The binder covered two adjoining surfaces of the target, a ChsH2 C-terminal OB-fold domain-containing protein from Pseudomonadota. One was a largely nonpolar face of β-sheet, bordered by aromatic residues from a helix and nearby loops. The other was an exposed strand edge with backbone groups available for hydrogen bonding. The starting design, a 73-residue minibinder, laid its first helix across the face and paired its third strand with the edge.

Target sequence: MGIPIYPPKIEDPLFQGYYDGLEAGELRITADAETGEWIWYPPEVIPGKPDAVLEWRPVSPEGSAYSFTTVIRSLLPGDHKAEVPFTVVLFEPDDAPGVRVPGLLIDADGIEPRCGMRLRFRAVQAGDHKIASFAPLA

Starting binder sequence: GLTEDEKELIVAAIFFNFYGSFVVAGAIEELFDSPDPRIEYEVFEDDDGNRNALVHYRDRDRDEDYILVLRLN

This is the structural model for those sequences.
């Protein structure tokens, strides 16, 4: 089964750490290097804050679905076609409450998605790159 | 209109579907409620009674438009 989404464009240096994490099999998000406060999504404007250092740090691969939505149509640029339907979850890592990271729900055949559903992160291949995915934890 | 949770899901779907550089640096207010919002939407009910959103995201950096239809549940 192919990946049902448009392959990511990883050209933005702001998110390089996110995609590096996926290649390493980790879900990484930014945190204040001094305090450990999680900051998701990373701010576009970091220059001019020399006292604030953001680092890309791995979060727990286990957590829960905060919420979810099913994409039933996706019109992509050019002649790209998304394989719909597919479900995007907002994943809340066990060690980062309040952080909500989007990703693809996988391996959930016969399981109705629900808020609070326990999930485990997996990085899955999409073309030349990996994307964030979440499978039911059981 | 959309709830705040539903707006967050739209942002998540855009991030996941089209993410290469761009969409997520804005607060929800900036994406939906600014004088020139990057996200425009229409909520509708389909023939089966499902609540859906037609979402138009404008990528100003690439001068491209993206369209999604999401089931809001």
């Amino acid at each position: 089964m192919g990946i049902p989404i448009y392959p990511p464009k990883i050209e933005d240096p702001l998110f390089q750490g996110y995609y590096d994490g996926l290649e390493a099999g980790e879900l990484r998000i930014t945190a204040d290097a001094e305090t450990g406060e999680w900051i998701w999504y990373p701010p576009e404007v970091i220059p001019g804050k020399p006292d604030a250092v953001l680092e890309w740090r791995p979060v727990s691969p286990e957590g829960s679905a905060y919420s979810f939505t099913t994409v039933i149509r996706s019109l992509l640029p050019g002649d790209h076609k998304a394989e719909v339907p597919f479900t995007v979850v907002l994943f809340e890592p066990d060690d980062a409450p309040g952080v909500r990271v989007p990703g693809l729900l996988i391996d959930a055949d016969g399981i109705e998605p629900r808020c609070g559903m326990r999930l485990r992160f997996r990085a899955v291949q999409a073309g030349d790159h990996k994307i964030a995915s979440f499978a039911p934890l059981a | 209109g959309l709830t705040e949770d539903e707006k967050e899901l739209i942002v998540a779907a855009i991030f996941f579907n089209f993410y290469g550089s761009f969409v997520v640096a804005g607060a929800i207010e900036e994406l939906f409620d600014s004088p020139d919002p990057r996200i425009e939407y229409e909520v509708f009910e389909d023939d089966d009674g499902n609540r859906n959103a037609l979402v138009h995201y404008r990528d100003r950096d690439r001068d491209e438009d993206y369209i999604l239809v999401l089931r809001l549940n």

All structures and binding outcomes described here were computed, and none was measured experimentally. Each candidate was made from, and compared with, the best design up to that point, called the reference. Replacements were always in the binder.

## Candidate 1: Gly20Phe

Gly20, in a binder loop, only grazed target Lys9 and Asp12. Against the reference, Gly20Phe was predicted to be equivalent, and it was not kept. The new ring rested on target Tyr19, but this contact apparently brought no net benefit over a flexible glycine.

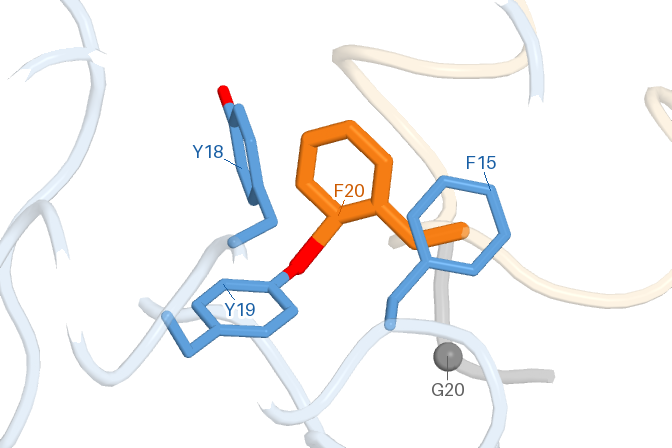
Gly20Phe is shown with the old binder laid onto the new pose, the old residue in gray, the new in orange and target Phe15, Tyr18 and Tyr19 in blue. In every panel, a dashed line is a polar contact in that particular model; the text goes by what most predictions agree on, which may be fewer bonds.

## Candidate 2: Phe15Tyr

Phe15Tyr added a hydroxyl to a ring on the binder helix that sat among target Phe15, Tyr18, Trp40, Tyr41 and Pro102. The computed verdict was neutral for binding, and the reference stood. Of those partners, the tyrosine retained only Pro102. Binder Ala25 gained a contact with target Tyr41, which may have offset some of the loss.

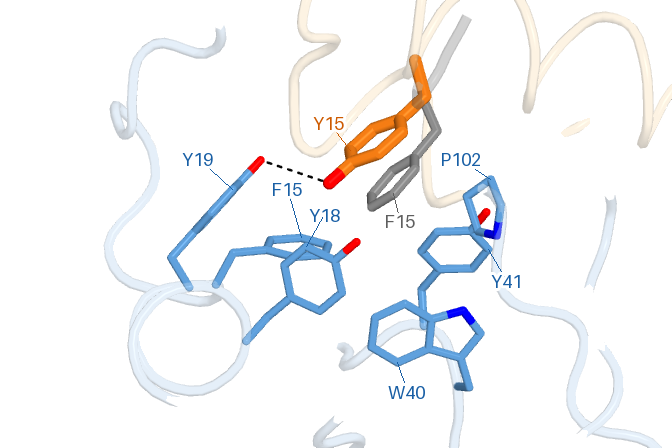
Phe15Tyr is shown among target Phe15, Tyr18, Tyr19, Trp40, Tyr41 and Pro102.

## Candidate 3: Val69Arg

Val69, in the binder's third strand, lay against target Ile72 and Arg73 and shared backbone hydrogen bonds with both. For Val69Arg the predicted call was no difference, so valine stayed. Arginine made the same contacts, probably because strand pairing here depended more on the backbone than on the side chain.

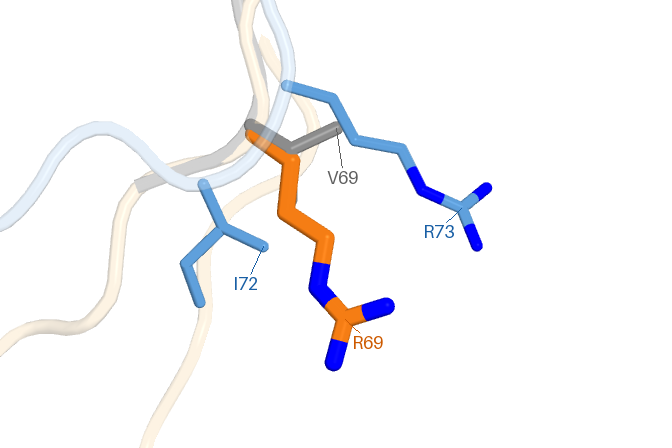
Val69Arg is shown beside target Ile72 and Arg73.

## Candidate 4: Ala13Ile

Ala13, on the binder helix, made only marginal contact with target Thr69, Val71 and Val88. Put simply, Ala13Ile was predicted to leave the binder sticking just as before, and it was set aside. Isoleucine settled against target Val88, while binder Phe15 lost contact with target Tyr18 and Tyr41. The extra bulk seemed to redistribute packing without improving it.

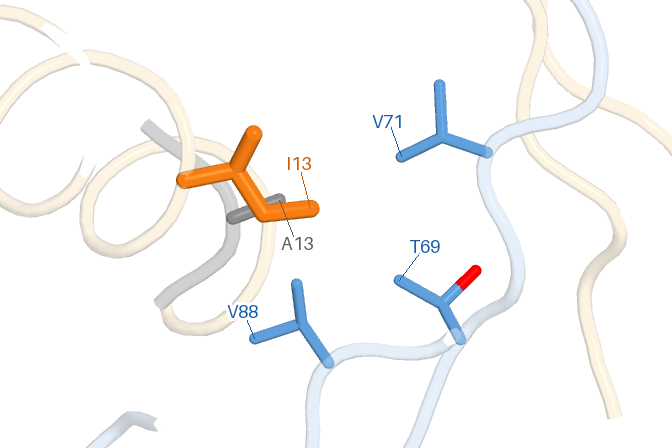
Ala13Ile is shown facing target Thr69, Val71 and Val88.

## Candidate 5: Asn73Asp

The binder's last residue, Asn73, rested on target Phe68 and hydrogen-bonded to its backbone. With Asn73Asp, the modelled hold on the target was unchanged, and asparagine was retained. Aspartate, which lacks the amide donor, kept the packing but lost the hydrogen bond, suggesting that this terminal bond contributed little.

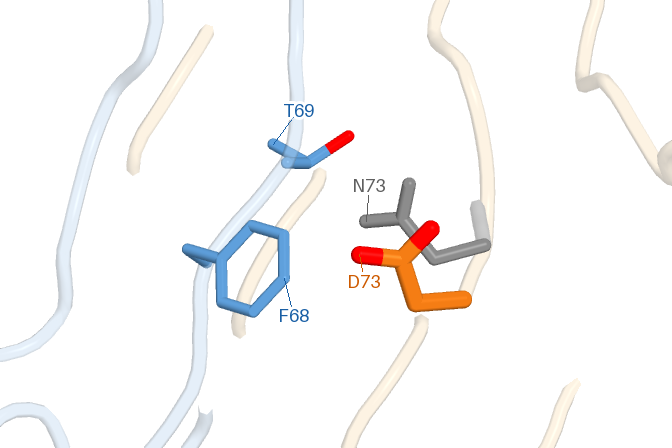
Asn73Asp is shown next to target Phe68 and Thr69.

## Candidate 6: Leu9Phe and Phe15Asp

Two residues of the binder helix were replaced together. Leu9 had touched target Ser67, Phe68, Thr69 and Leu90, and binder Phe15 had occupied the aromatic patch around target Trp40. The predicted affinity of the Leu9Phe and Phe15Asp variant was far lower than that of the reference, and it was discarded.

Phe9 kept most of the leucine's partners, whereas Asp15 made no lasting contact with the target. The likeliest cause was the cost of drawing a carboxylate out of water beside nonpolar rings, although this candidate did not separate the two replacements.

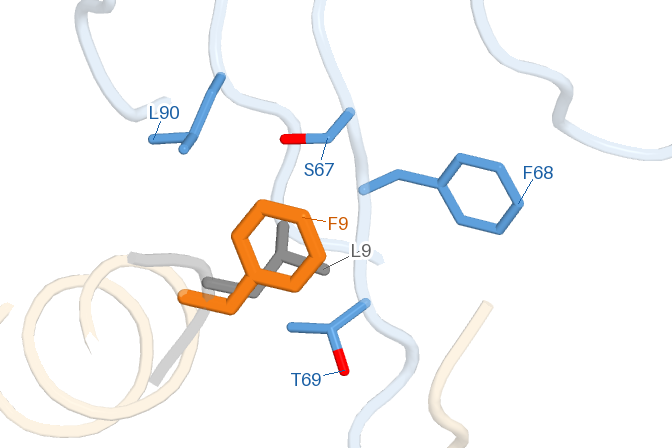
Leu9Phe is shown with target Ser67, Phe68, Thr69 and Leu90.

## Candidate 7: Ile67Leu

Ile67, in the binder's third strand, met target Leu75 through both packing and backbone hydrogen bonding. Ile67Leu was computed to be equivalent to the reference and was not carried forward. Leucine preserved both interactions, as might be expected of an isomer with similar size and hydrophobicity.

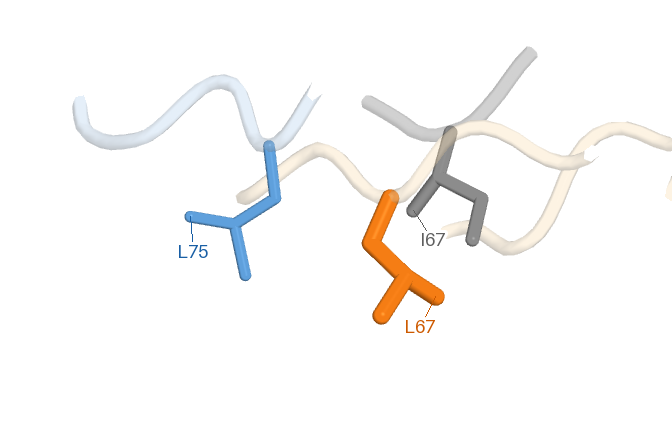
Ile67Leu is shown against target Leu75.

## Candidate 8: Val69Met

Val69Met put a longer, flexible side chain at the binder strand position paired with target Ile72 and Arg73. The predicted effect on binding was neutral, leaving the reference in place. Methionine, like arginine, reproduced the valine's contacts, which supported the inference that the backbone did most of the work here.

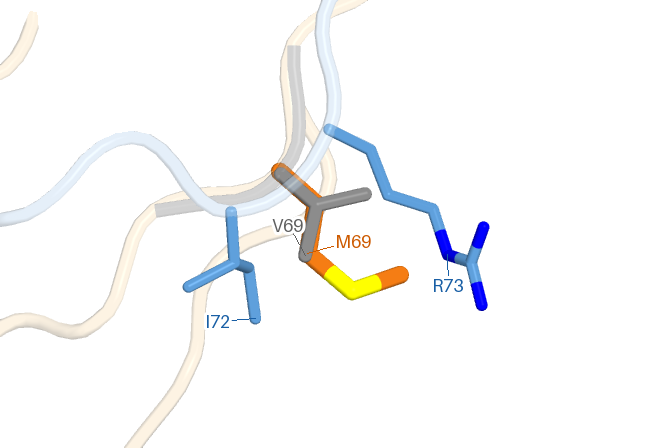
Val69Met is shown alongside target Ile72 and Arg73.

## Candidate 9: Phe16Val and Asp61Glu

Phe16, on the binder helix, spanned target Ile5, Phe86, Val88, Gly103, Leu104 and Ile131, while the binder loop residue Asp61 had no consistent partner. For Phe16Val with Asp61Glu, the prediction was better binding, and the pair became the reference.

Val16 covered a more compact patch of target Val88, Pro102, Gly103 and Leu104, and binder Tyr19 gained a contact with target Pro8. Glu61 still made no regular contact. A smaller side chain may have let the helix seat more comfortably, but neither replacement was tested alone, so neither could be given the credit.

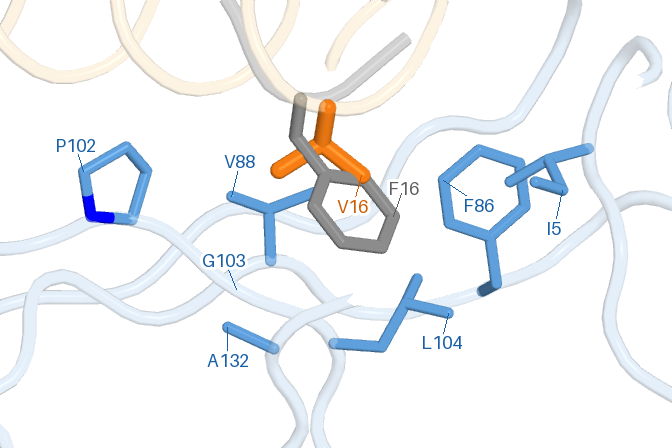
Phe16Val is shown among target Ile5, Phe86, Val88, Pro102, Gly103, Leu104 and Ala132.

## Candidate 10: Arg62Gly

In the new reference, the binder loop residue Arg62 formed a salt bridge with target Glu11. In short, the Arg62Gly binder was expected to stick as tightly as before, and arginine stayed. Glycine made no persistent contact. The lost bridge was probably worth little, as is common for ion pairs exposed to water.

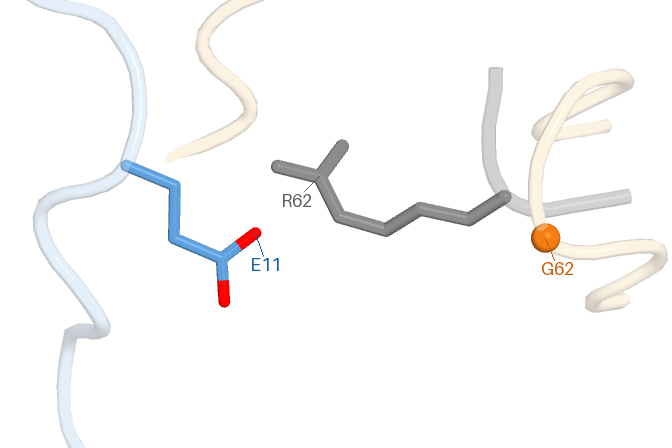
Arg62Gly is shown with target Glu11.

## Candidate 11: Phe15Trp

Binder Phe15 still lay among target Phe15, Tyr18, Trp40, Tyr41 and Pro102. With Phe15Trp, the binder's predicted grip neither tightened nor loosened, and the replacement was dropped. The indole reached the same partners, so the patch appeared to accommodate a larger aromatic ring without rewarding it.

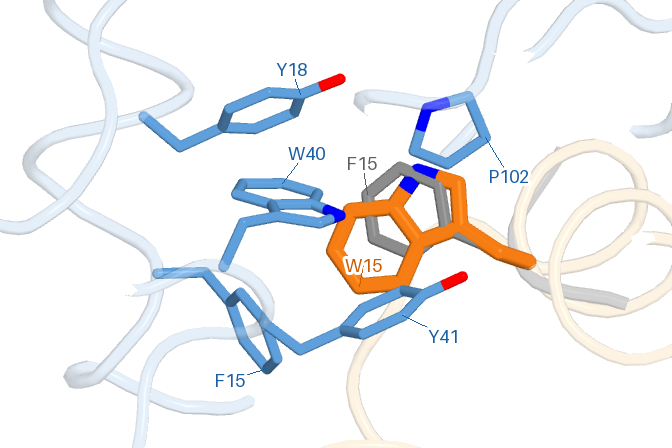
Phe15Trp is shown among target Phe15, Tyr18, Trp40, Tyr41 and Pro102.

## Candidate 12: Val24Pro

Val24, in the loop after the binder's first helix, had no stable target contact in this reference. The computed affinity of the Val24Pro variant was higher, and it became the reference.

Proline itself only brushed target Leu14, Phe15, Tyr41 and Pro42. Elsewhere, binder Glu8 gained a hydrogen bond to target Tyr41 and binder Asn17 a backbone hydrogen bond with target Ile5, while some helix packing was lost. Because proline restricts the backbone, the gain may have come from shaping the loop and adjusting how the helix sat.

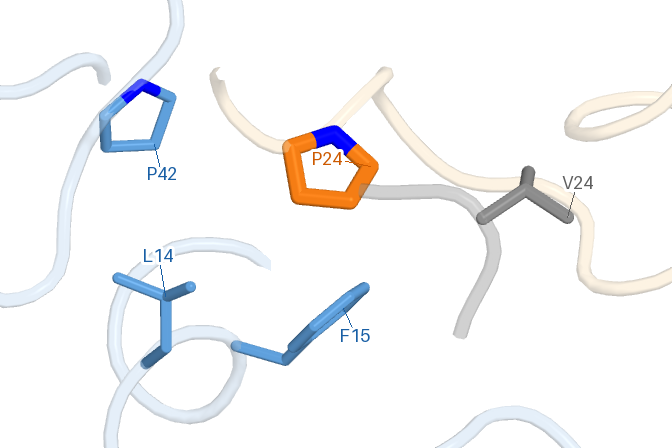
Val24Pro is shown near target Leu14, Phe15 and Pro42, with the old binder laid onto the new pose.

## Candidate 13: Val16Phe and Asn17Leu

On the binder helix, Val16 touched target Val88, Pro102 and Leu104, and Asn17 rested on target Phe86 while its backbone bonded to target Ile5. Compared with the reference, Val16Phe with Asn17Leu was predicted to be equivalent, and neither was adopted.

The restored ring also reached target Ile5, Gly103 and Ile131. The backbone bond from binder position 17 moved to target Tyr6, and binder Phe18 lost its backbone bonds to target Ile5 and Tyr6. Gains and losses may have cancelled, and the result cautioned against assuming that position 16 had to be small.

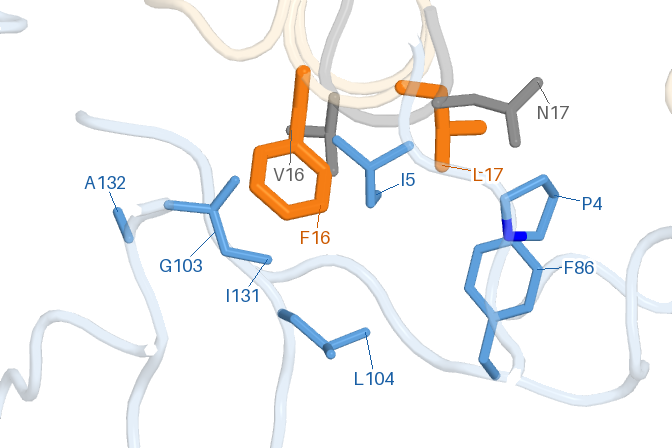
Val16Phe and Asn17Leu are shown with target Pro4, Ile5, Phe86, Gly103, Leu104, Ile131 and Ala132.

## Candidate 14: Asp59Ser

Asp59, in the binder's second strand, lay just within reach of target Tyr6. The modelled verdict on Asp59Ser was neutral for binding, so aspartate remained. Serine had no steady partner, and the position was probably too peripheral for its charge to matter.

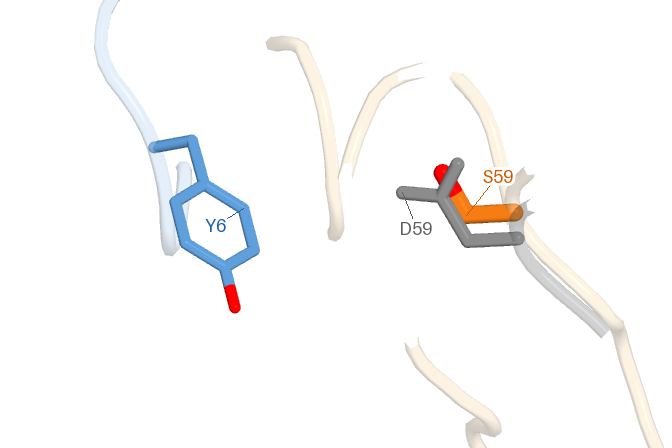
Asp59Ser is shown near target Tyr6.

## Candidate 15: Asn17Gln

Asn17Gln added one methylene to the binder residue that lay on target Phe86 and bonded to the backbone of target Ile5. The computed call was better, and the replacement entered the reference.

Glutamine kept both interactions and added a hydrogen bond to target Ser74. Binder Asp5 also gained a salt bridge with target Arg100, and binder Pro24 settled on target Phe15, although binder Phe18 lost a backbone bond to target Ile5. The longer side chain plausibly spanned a gap that asparagine could not.

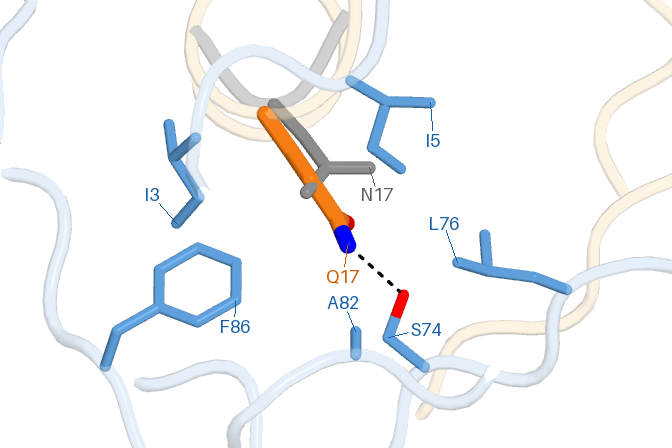
Asn17Gln is shown among target Ile3, Ile5, Ser74, Leu76, Ala82 and Phe86.

## Candidate 16: Ala13Gly

The methyl group of binder Ala13 now rested on target Val88. In plain terms, Ala13Gly was predicted to make the binder stick no more or less tightly, and alanine was kept. Glycine scarcely reached Val88, and binder Ala12 lost contact with target Pro102. Together with the isoleucine result, this suggested that size mattered little at position 13.

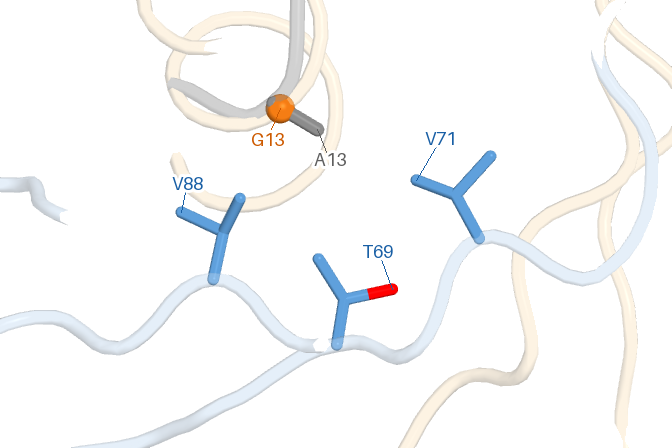
Ala13Gly is shown opposite target Thr69, Val71 and Val88.

## Candidate 17: Arg62Asp

Binder Arg62 lay against target Tyr6 in this reference. With Arg62Asp, the predicted hold on the target loosened, and the candidate was rejected.

Aspartate found no lasting partner. Binder Phe18 lost its packing on target Ile5 and its backbone bond with target Tyr6, and the backbone bond of binder Gln17 shifted from Ile5 to Tyr6. Since glycine had been tolerated, albeit in an earlier reference, the loss of arginine seemed an insufficient explanation. Another negative charge in an already acidic binder loop may have disturbed the fit against the target's N-terminal segment.

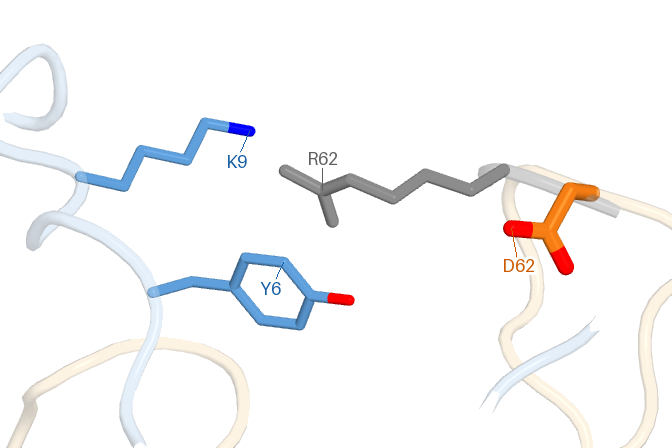
Arg62Asp is shown near target Tyr6 and Lys9.

## Candidate 18: Gln17Met and Asn52Asp

Binder Gln17 contacted target Ile5, Ser74 and Phe86, while Asn52, in the binder's second strand, only skimmed target Ile72. With Gln17Met and Asn52Asp together, the modelled affinity appeared the same as that of the reference, which was retained.

Methionine lost the hydrogen bond to target Ser74, kept the other contacts and added packing on target Leu76. Asp52 remained marginal. Nonpolar contact may have substituted for the hydrogen bond, making reach the useful property at position 17, although the second replacement left this uncertain.

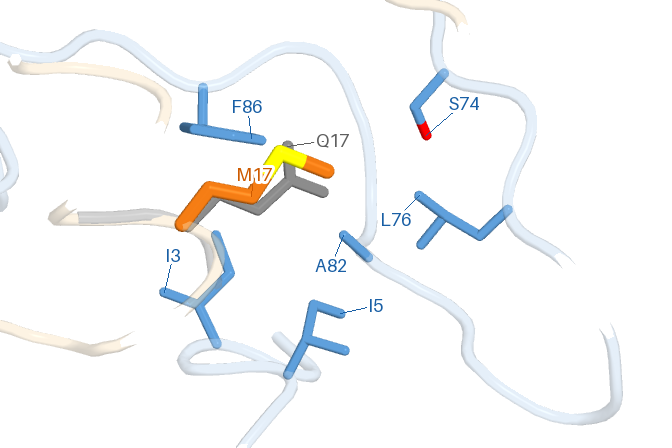
Gln17Met is shown among target Ile3, Ile5, Ser74, Leu76, Ala82 and Phe86.

## Candidate 19: Leu9Tyr

Leu9, on the binder helix, sat on target Ser67, Phe68, Thr69 and Leu90. Set against the reference, Leu9Tyr was equivalent in predicted binding and was not taken up. Tyrosine kept all of these partners except Leu90. The site apparently had room for a ring, which pointed further, though indirectly, to Phe15Asp as the cause of the large loss in candidate 6.

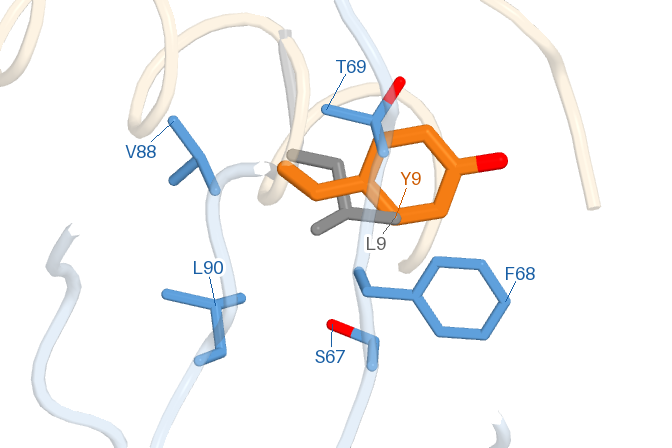
Leu9Tyr is shown with target Ser67, Phe68, Thr69, Val88 and Leu90.

## The final design

The best design overall was candidate 15, which carried Phe16Val, Asn17Gln, Val24Pro and Asp61Glu. It was predicted to bind far better than the starting design, and its interface was modelled with confidence.

Final binder sequence: GLTEDEKELIVAAIFVQFYGSFVPAGAIEELFDSPDPRIEYEVFEDDDGNRNALVHYRDRERDEDYILVLRLN

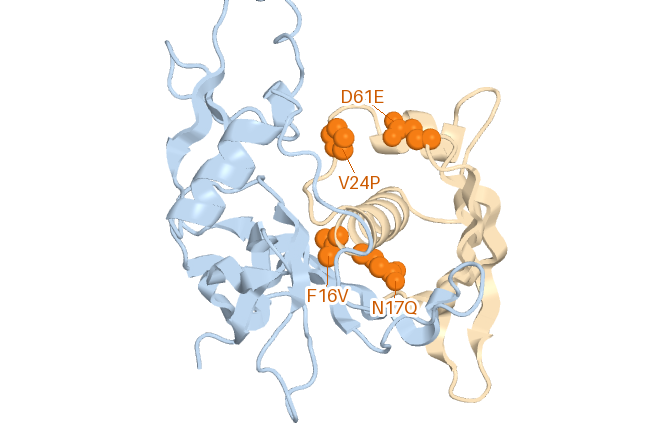
The whole final complex is shown with the target in pale blue, the binder in pale orange and the side chains that differ from the start as orange spheres.

## What the predictions favored

On the sheet face, the predictions favored a helix with a nonpolar underside. Binder Leu9, Ala12, Ala13 and Val16 covered the area around target Val88, Leu90, Pro102 and Leu104, and binder Asp5 and Glu8 paired with target Arg100. Position 17 was best served by a long, unbranched side chain, with glutamine reaching target Ser74 and methionine a possible alternative. Next to it, binder Phe18 engaged target Ile5, Tyr6 and Leu76.

In the following binder loop, proline was favored over valine at position 24. Binder Phe22 occupied the aromatic patch around target Trp40 in the final model, where binder Phe15 no longer made regular contact. In earlier references, phenylalanine, tyrosine and tryptophan had served about equally at position 15.

Along the strand edge, binder positions 67, 69 and 71 paired with the target backbone from Thr69 to Leu75, and the side chains tried at 67 and 69 made no predicted difference. Binder Glu61 ended in a salt bridge with target Lys9, although its own contribution was never isolated. Added bulk at binder positions 9, 13, 15 and 20 brought no predicted gain. The replacements to avoid were aspartate at position 62 and, by inference from a paired change, aspartate at position 15 beside the target's aromatic patch.